Biochemist: The target is a HutD family protein from Pseudomonadota, with this sequence: MMQLLPAAARIEVAWKNGGGVTSVVASAPGRLREFGWRLSLAEVSQAGAFSCFPGISRFMGILQGRLRLEVEGQQPVELSPAGPAFGFAGDAATHAAPVGGAVHNINLMFDPACFTASLDYEPEGIQRPACAAAYLMLTLGPMMLNGTALGALDAALLPSGEAVDAQGGGAWIAALAPAAP

The binder is a nanobody, numbered sequentially rather than by an antibody scheme, and it starts as: QVQLQESGGGLVQPGSSLRLSCAASGFEFEFYNMHWVRQAPGKGPEWVSSIGALFDFTNYATSVKGRFSISRDNPSKTLYLQMNSLRPEDSAVYYCAASIIPNPSGDESLYIYRGQGTQVTVSS

The two are predicted to dock like this:
Amino acid sequence: MMQLLPAAARIEVAWKNGGGVTSVVASAPGRLREFGWRLSLAEVSQAGAFSCFPGISRFMGILQGRLRLEVEGQQPVELSPAGPAFGFAGDAATHAAPVGGAVHNINLMFDPACFTASLDYEPEGIQRPACAAAYLMLTLGPMMLNGTALGALDAALLPSGEAVDAQGGGAWIAALAPAAP
Amino acid sequence: QVQLQESGGGLVQPGSSLRLSCAASGFEFEFYNMHWVRQAPGKGPEWVSSIGALFDFTNYATSVKGRFSISRDNPSKTLYLQMNSLRPEDSAVYYCAASIIPNPSGDESLYIYRGQGTQVTVSS
């Protein structure tokens, strides 16, 4: 059982400063009014500050390009495709700069009072057990997921108790589970 | 064929309780944020409450917080609104709606599916 979220259905929103665009793949409330978790894609074309999200934790992965990231209180990092997701606090002052050209990234933001979460890159076939976590997946190329065909940049939501059996190209996979009260 | 069908409305006195139900069919109910919205005569739609996709976290408009309780039953594909301590200003048509993203501002364009509604009238 899953919900397919085709890439073609997403709406891109340009940033006010002209430095990029964002599209929300899926999002839902938690205990905060605005959202408890959000999976989004962004294109960063110019250096600039990220918006602040008080009380929110973030993971960022790179789909294409290289991004220099400066998070308050941490050493600068350079993020690239196929590298591990980078975790940081959503309320930390954060400056990002593309290195060499526009950067496409995937973002998982979540309220850690409501959820525990992970974001991982899997370059080939993906197996995940049925467990308390829900899975959110974004494909990088053609893929067969639990018997359903997905194209590049399509996403899927799988509820708690559903396993992942995916064959094909690489993907980013998020796991979300409720945090203990 | 997607359907959202509300029931449980009626005419009640102030201070009474009602429980609304919304029966869903034709879509994968548990993957959607679900909402209750109300519309009084001569007014625009007013967001009342939401319950999150995949996990059952809830939010309420300030006018109903503490009096109303939203819940969902994913196996039966049913959304509920328990309304306690009803007031005359709660009188409206109540409908359920579905979205992929949260909609606390009540932007009607973000609801992918919506029902026809059930009438709630609170008067002496």

Where does it sit?

Structural biologist: It covers the target's strand from V24 to A28 and the loop that follows, the N-terminus, and a largely hydrophobic surface that includes F115, L157, P159 and L176. Every structure here is predicted, and every verdict on binding is computed from those structures rather than measured.

Biochemist: What does N59W in the binder's CDR2 do?

Structural biologist: N59 hydrogen-bonds to the backbone of the target's G30. With tryptophan, predicted affinity decreases, so the starting design remains the running best. The variant has no reliable pose, but a bulky ring probably cannot reproduce the small amide's bond to that loop.

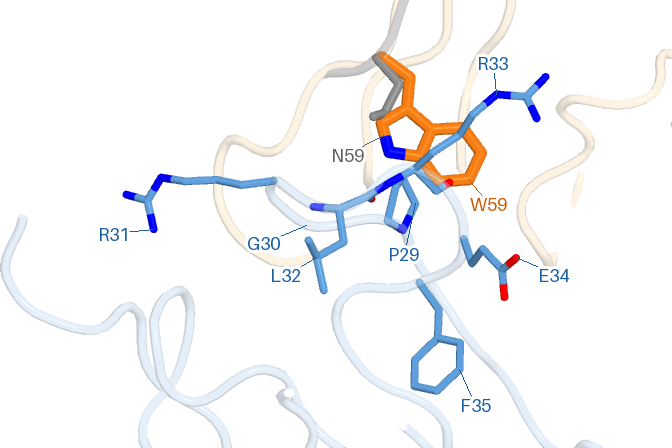
N59W is overlaid on the earlier pose near target G30, with the old side chain gray, the new one orange and target residues blue. These views use one predicted model apiece and draw its polar contacts as dashes; the description keeps to bonds found in a majority of the models.

Biochemist: And E28Y, in CDR1?

Structural biologist: E28 only grazes the target's M1, M2 and Q3. Predicted affinity decreases, and no dependable placement emerges. The contacts offer little explanation, though an aromatic ring may be too large beside the target's N-terminus.

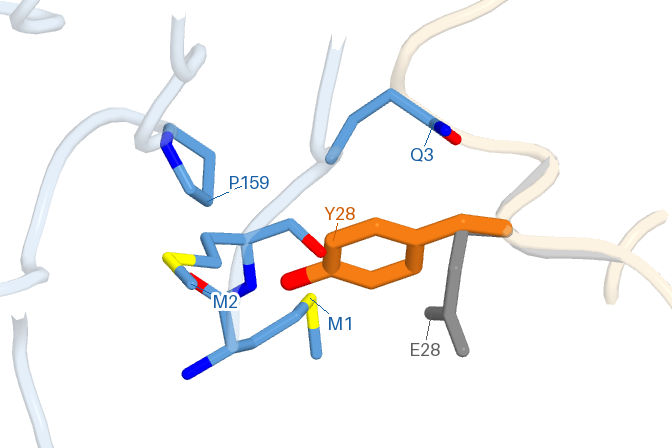
E28Y is superimposed on the earlier pose beside target M1, M2 and Q3.

Biochemist: What about N33I, in the same loop?

Structural biologist: N33 hydrogen-bonds to the backbone of target S27 and rests against A28 and P29. This mutation decreases predicted affinity and leaves the pose uncertain. An isoleucine side chain cannot form hydrogen bonds, so it would likely cover a polar backbone group without satisfying it.

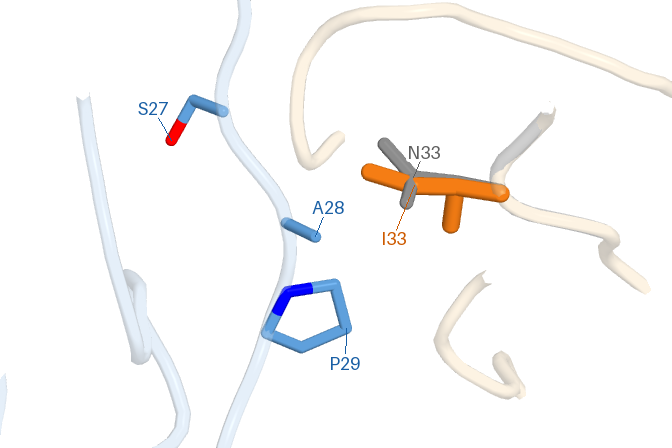
N33I is laid onto the earlier pose with target S27, A28 and P29.

Biochemist: How does F55V fare?

Structural biologist: F55, in CDR2, lies against a hydrophobic patch formed by the target's F115, A134, L176 and P178. Predicted affinity decreases with valine. No trustworthy complex results, but valine is presumably too short to span the patch as the ring does.

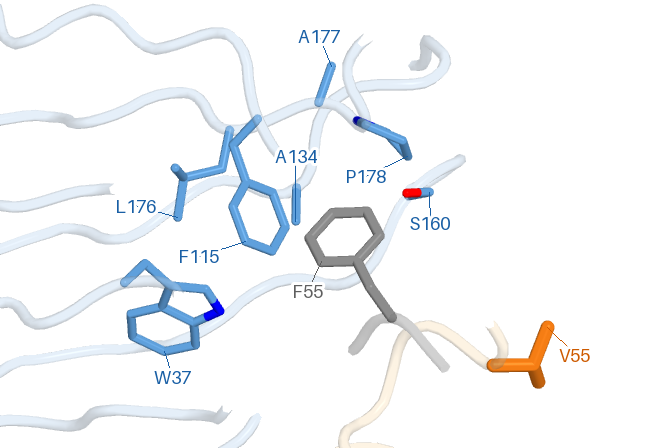
F55V is shown in the earlier pose near target F115, A134, L176 and P178.

Biochemist: What happens with F31W?

Structural biologist: F31, in CDR1, sits between two target segments, M1 to Q3 and L157 to P159. The result is a decrease in predicted affinity, without a well-defined pose. Tryptophan is aromatic too, which suggests that the space limits the ring's size or shape.

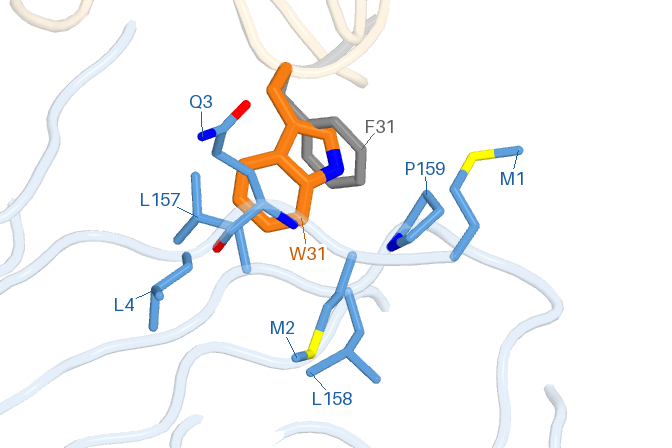
F31W is overlaid on the earlier pose among target M1 to L4 and L157 to P159.

Biochemist: And F31N?

Structural biologist: Here a small amide replaces the ring bridging those segments. Predicted affinity decreases, and the binder's position is again unclear. Asparagine probably offers too little nonpolar surface for the target's methionines, leucines and proline.

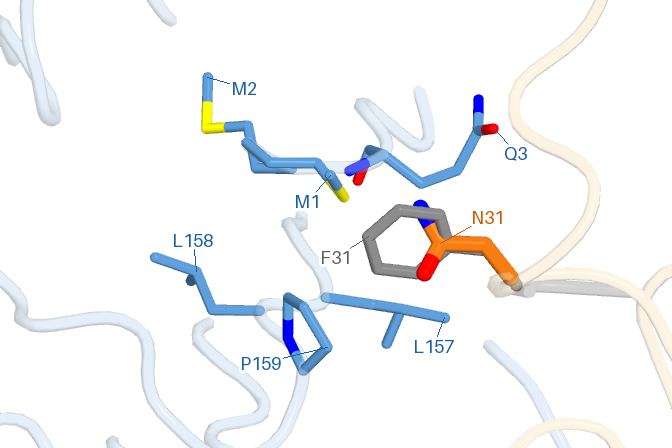
F31N appears in the earlier pose with target M1 to Q3 and L157 to P159.

Biochemist: Back in CDR2, what does N59E give?

Structural biologist: It replaces the amide bonded to target G30, and predicted affinity decreases. There is no reliable structure to inspect. Glutamate is longer, charged and unable to donate a hydrogen bond, so both mutations here may lose a fit particular to asparagine.

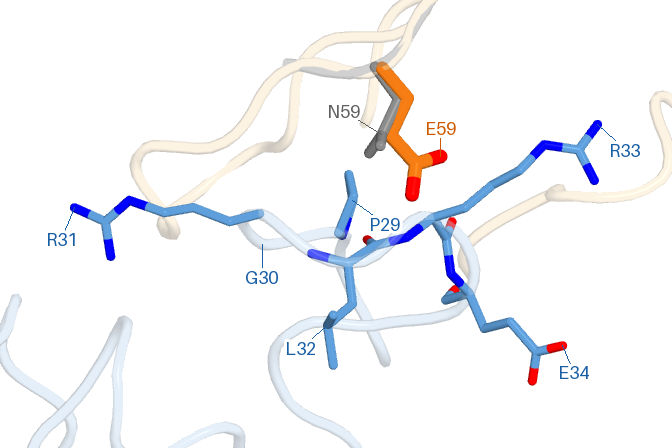
N59E is superimposed on the earlier pose along target P29 to E34.

Biochemist: How about E28N?

Structural biologist: The comparison is still with the starting design, whose E28 brushes the target's first three residues. Predicted affinity increases, and this variant becomes the running best. N28 forms a hydrogen bond to target Q3, plausibly because a short, neutral amide pairs well with the glutamine.

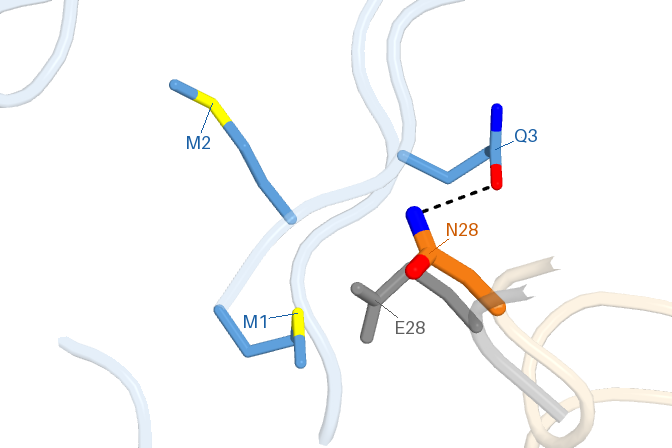
E28N is shown with target M1, M2 and Q3.

Biochemist: What does adding I112A do?

Structural biologist: I112, in CDR3, has no persistent contact with the target. The mutation increases predicted affinity and is carried forward with E28N. A112 makes no lasting contact either, so the contacts do not explain the gain. An indirect effect on the loop's shape is possible.

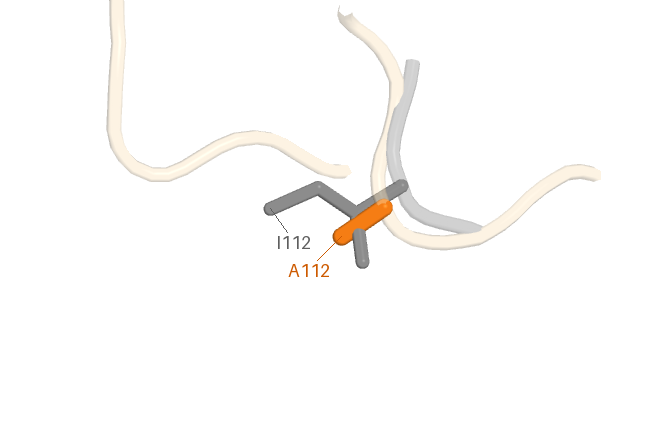
I112A is shown with no target residue close enough to draw.

Biochemist: On that background, what about F31L?

Structural biologist: F31 still bridges the target's N-terminus and L157 to P159. With leucine, predicted affinity decreases. L31 keeps target M2, Q3, L157 and P159 but loses M1 and L158. Elsewhere, binder N28 gains a hydrogen bond to the backbone of M2, while binder Y32 and L54 settle against target Q3 and A134, respectively. These additions apparently cannot make up for a less completely filled space.

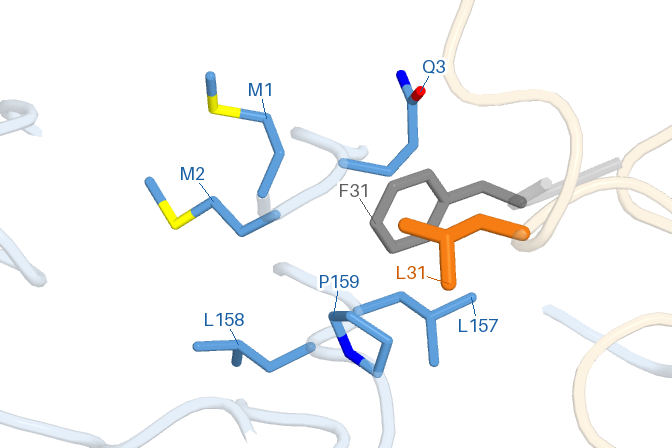
F31L is shown among target M1 to Q3 and L157 to P159.

Biochemist: And F31H?

Structural biologist: Swapping that same bridging phenylalanine for histidine decreases predicted affinity sharply. No convincing pose remains. Histidine's ring is smaller and more polar, so being flat and aromatic seems insufficient here.

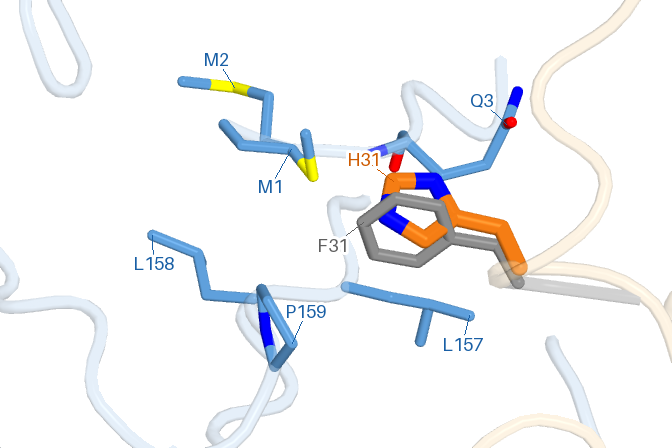
F31H is laid onto the earlier pose near target M1 to Q3 and L157 to P159.

Biochemist: What comes of I100Q, in CDR3?

Structural biologist: I100 touches the target's L5 and A26, and its backbone hydrogen-bonds to that of S27. Predicted affinity decreases. Q100 keeps the backbone bond but loses both nonpolar contacts, the likely cost of a polar side chain. Binder W47 and P104 newly contact target R33, with P104 adding a backbone hydrogen bond, but this does not appear to compensate.

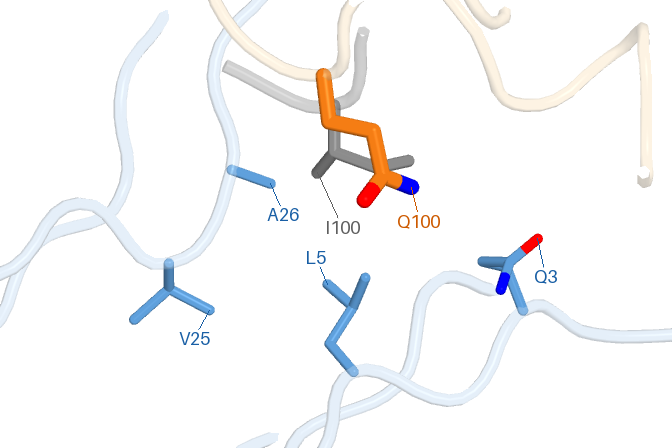
I100Q is shown beside target Q3, L5, V25 and A26.

Biochemist: What about A53F?

Structural biologist: A53, in CDR2, just reaches target A28. There is a large decrease in predicted affinity. F53 does press against target A28, W37 and L157, but binder F55 loses A134, and I100 loses both A26 and its backbone bond to S27. The added bulk probably wedges the binder away from the strand, so local gains cost contacts elsewhere.

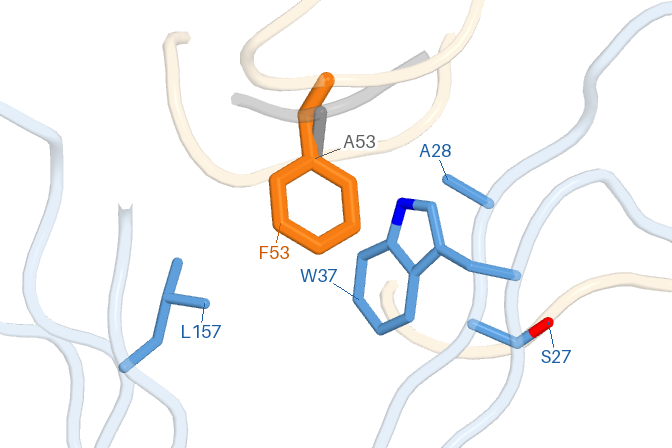
A53F is shown with target S27, A28, W37 and L157.

Biochemist: How does N28D compare?

Structural biologist: In the running best, N28 hydrogen-bonds to target Q3. Aspartate decreases predicted affinity, and D28 merely skims Q3. Since the two side chains are nearly the same size, the lost donor group or the added charge is the likely cause, which also fits glutamate ranking below asparagine.

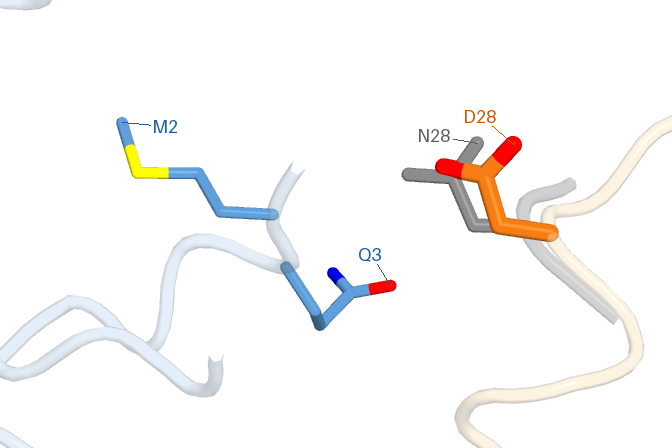
N28D is shown next to target M2 and Q3.

Biochemist: What does F31I do?

Structural biologist: It replaces the ring between the target's N-terminus and L157 to P159 with a branched chain. Predicted affinity decreases steeply, and the placement is unreliable. Isoleucine branches nearer the backbone than leucine and may fit less well. Together, the variants here suggest that phenylalanine's size, flatness and nonpolar character all matter.

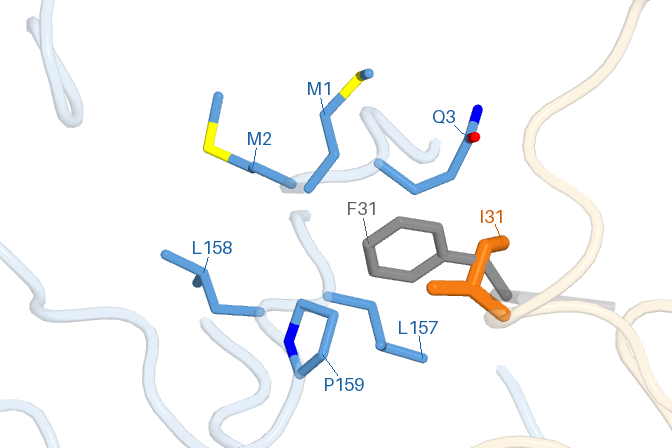
F31I is shown with target M1 to Q3 and L157 to P159.

Biochemist: And its neighbour, with Y32L?

Structural biologist: Y32 makes only glancing contact with target Q3. Predicted affinity is essentially unchanged, and the running best keeps tyrosine. L32 has no consistent target contact, while binder P104 picks up target R33. The tyrosine ring seems to contribute little.

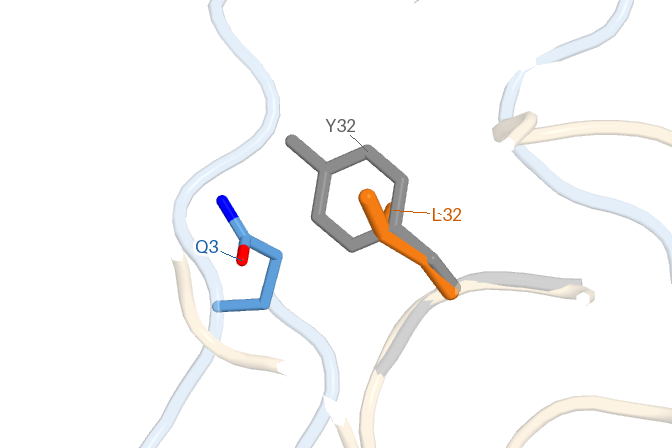
Y32L is shown near target Q3.

Biochemist: What happens with P102V?

Structural biologist: P102, in CDR3, rests on the target's S27 and F35. Predicted affinity increases greatly, and the mutation joins the running best. V102 keeps those contacts, adds A28 and P29, and hydrogen-bonds to S27 through its backbone. Binder E30 also meets target M1. Proline lacks a backbone NH and restricts the chain, so valine may both supply a donor and let the loop settle along the strand.

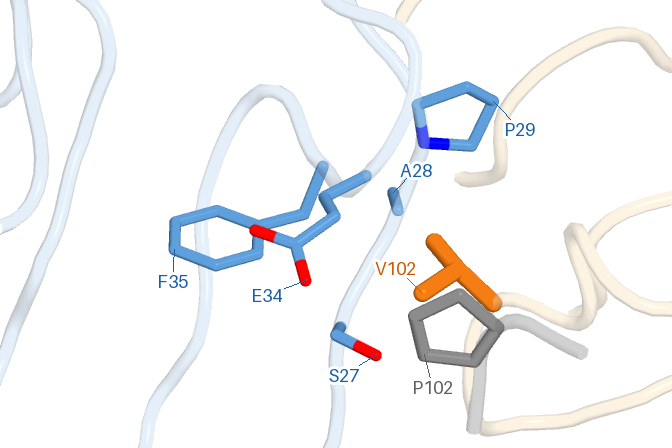
P102V is shown with target S27, A28, P29, E34 and F35.

Biochemist: And G52T?

Structural biologist: G52, in CDR2, lightly touches target P29. Threonine decreases predicted affinity markedly, so glycine stays. With no dependable pose the cause is uncertain, but there may be no room for a side chain, or the loop may need glycine's flexibility.

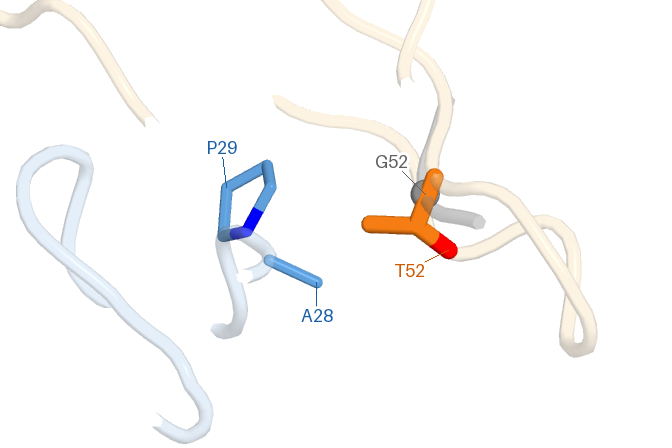
G52T is overlaid on the earlier pose beside target A28 and P29.

Biochemist: Which design is best overall?

Structural biologist: The one combining E28N, I112A and P102V, which has a confidently modelled interface and a large increase in predicted affinity over the start. Its sequence is: QVQLQESGGGLVQPGSSLRLSCAASGFNFEFYNMHWVRQAPGKGPEWVSSIGALFDFTNYATSVKGRFSISRDNPSKTLYLQMNSLRPEDSAVYYCAASIIVNPSGDESLYAYRGQGTQVTVSS

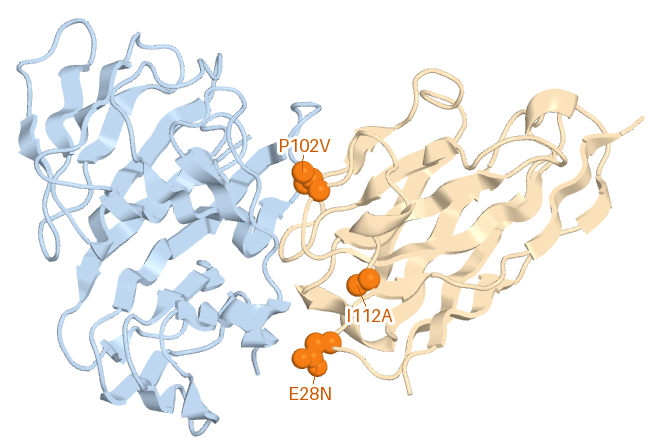
The whole final complex has the target in pale blue and the binder in pale orange, with the side chains changed by E28N, P102V and I112A as orange spheres.

Biochemist: So what does this target want from a binder?

Structural biologist: The predictions favor hydrogen bonds to target S27, surrounded by closely fitted nonpolar contacts. On the binder, that means the amide of N33, a hydrophobic side chain at 100, and valine over proline at 102, with the latter two positions bonding through their backbones. They favor phenylalanine at binder positions 31 and 55, one bridging the target's N-terminus and L157 to P159, the other covering the patch around F115 and L176.

Asparagine is preferred at binder position 28, facing target Q3, and at 59, although its bond to G30 is absent from the final model. Alanine is favored at 112 for reasons the contacts leave open, and 32 tolerates leucine. The predictions argue against added bulk at 52 and 53, acidic or large aromatic residues at 28 and 59, and every replacement tried for F31.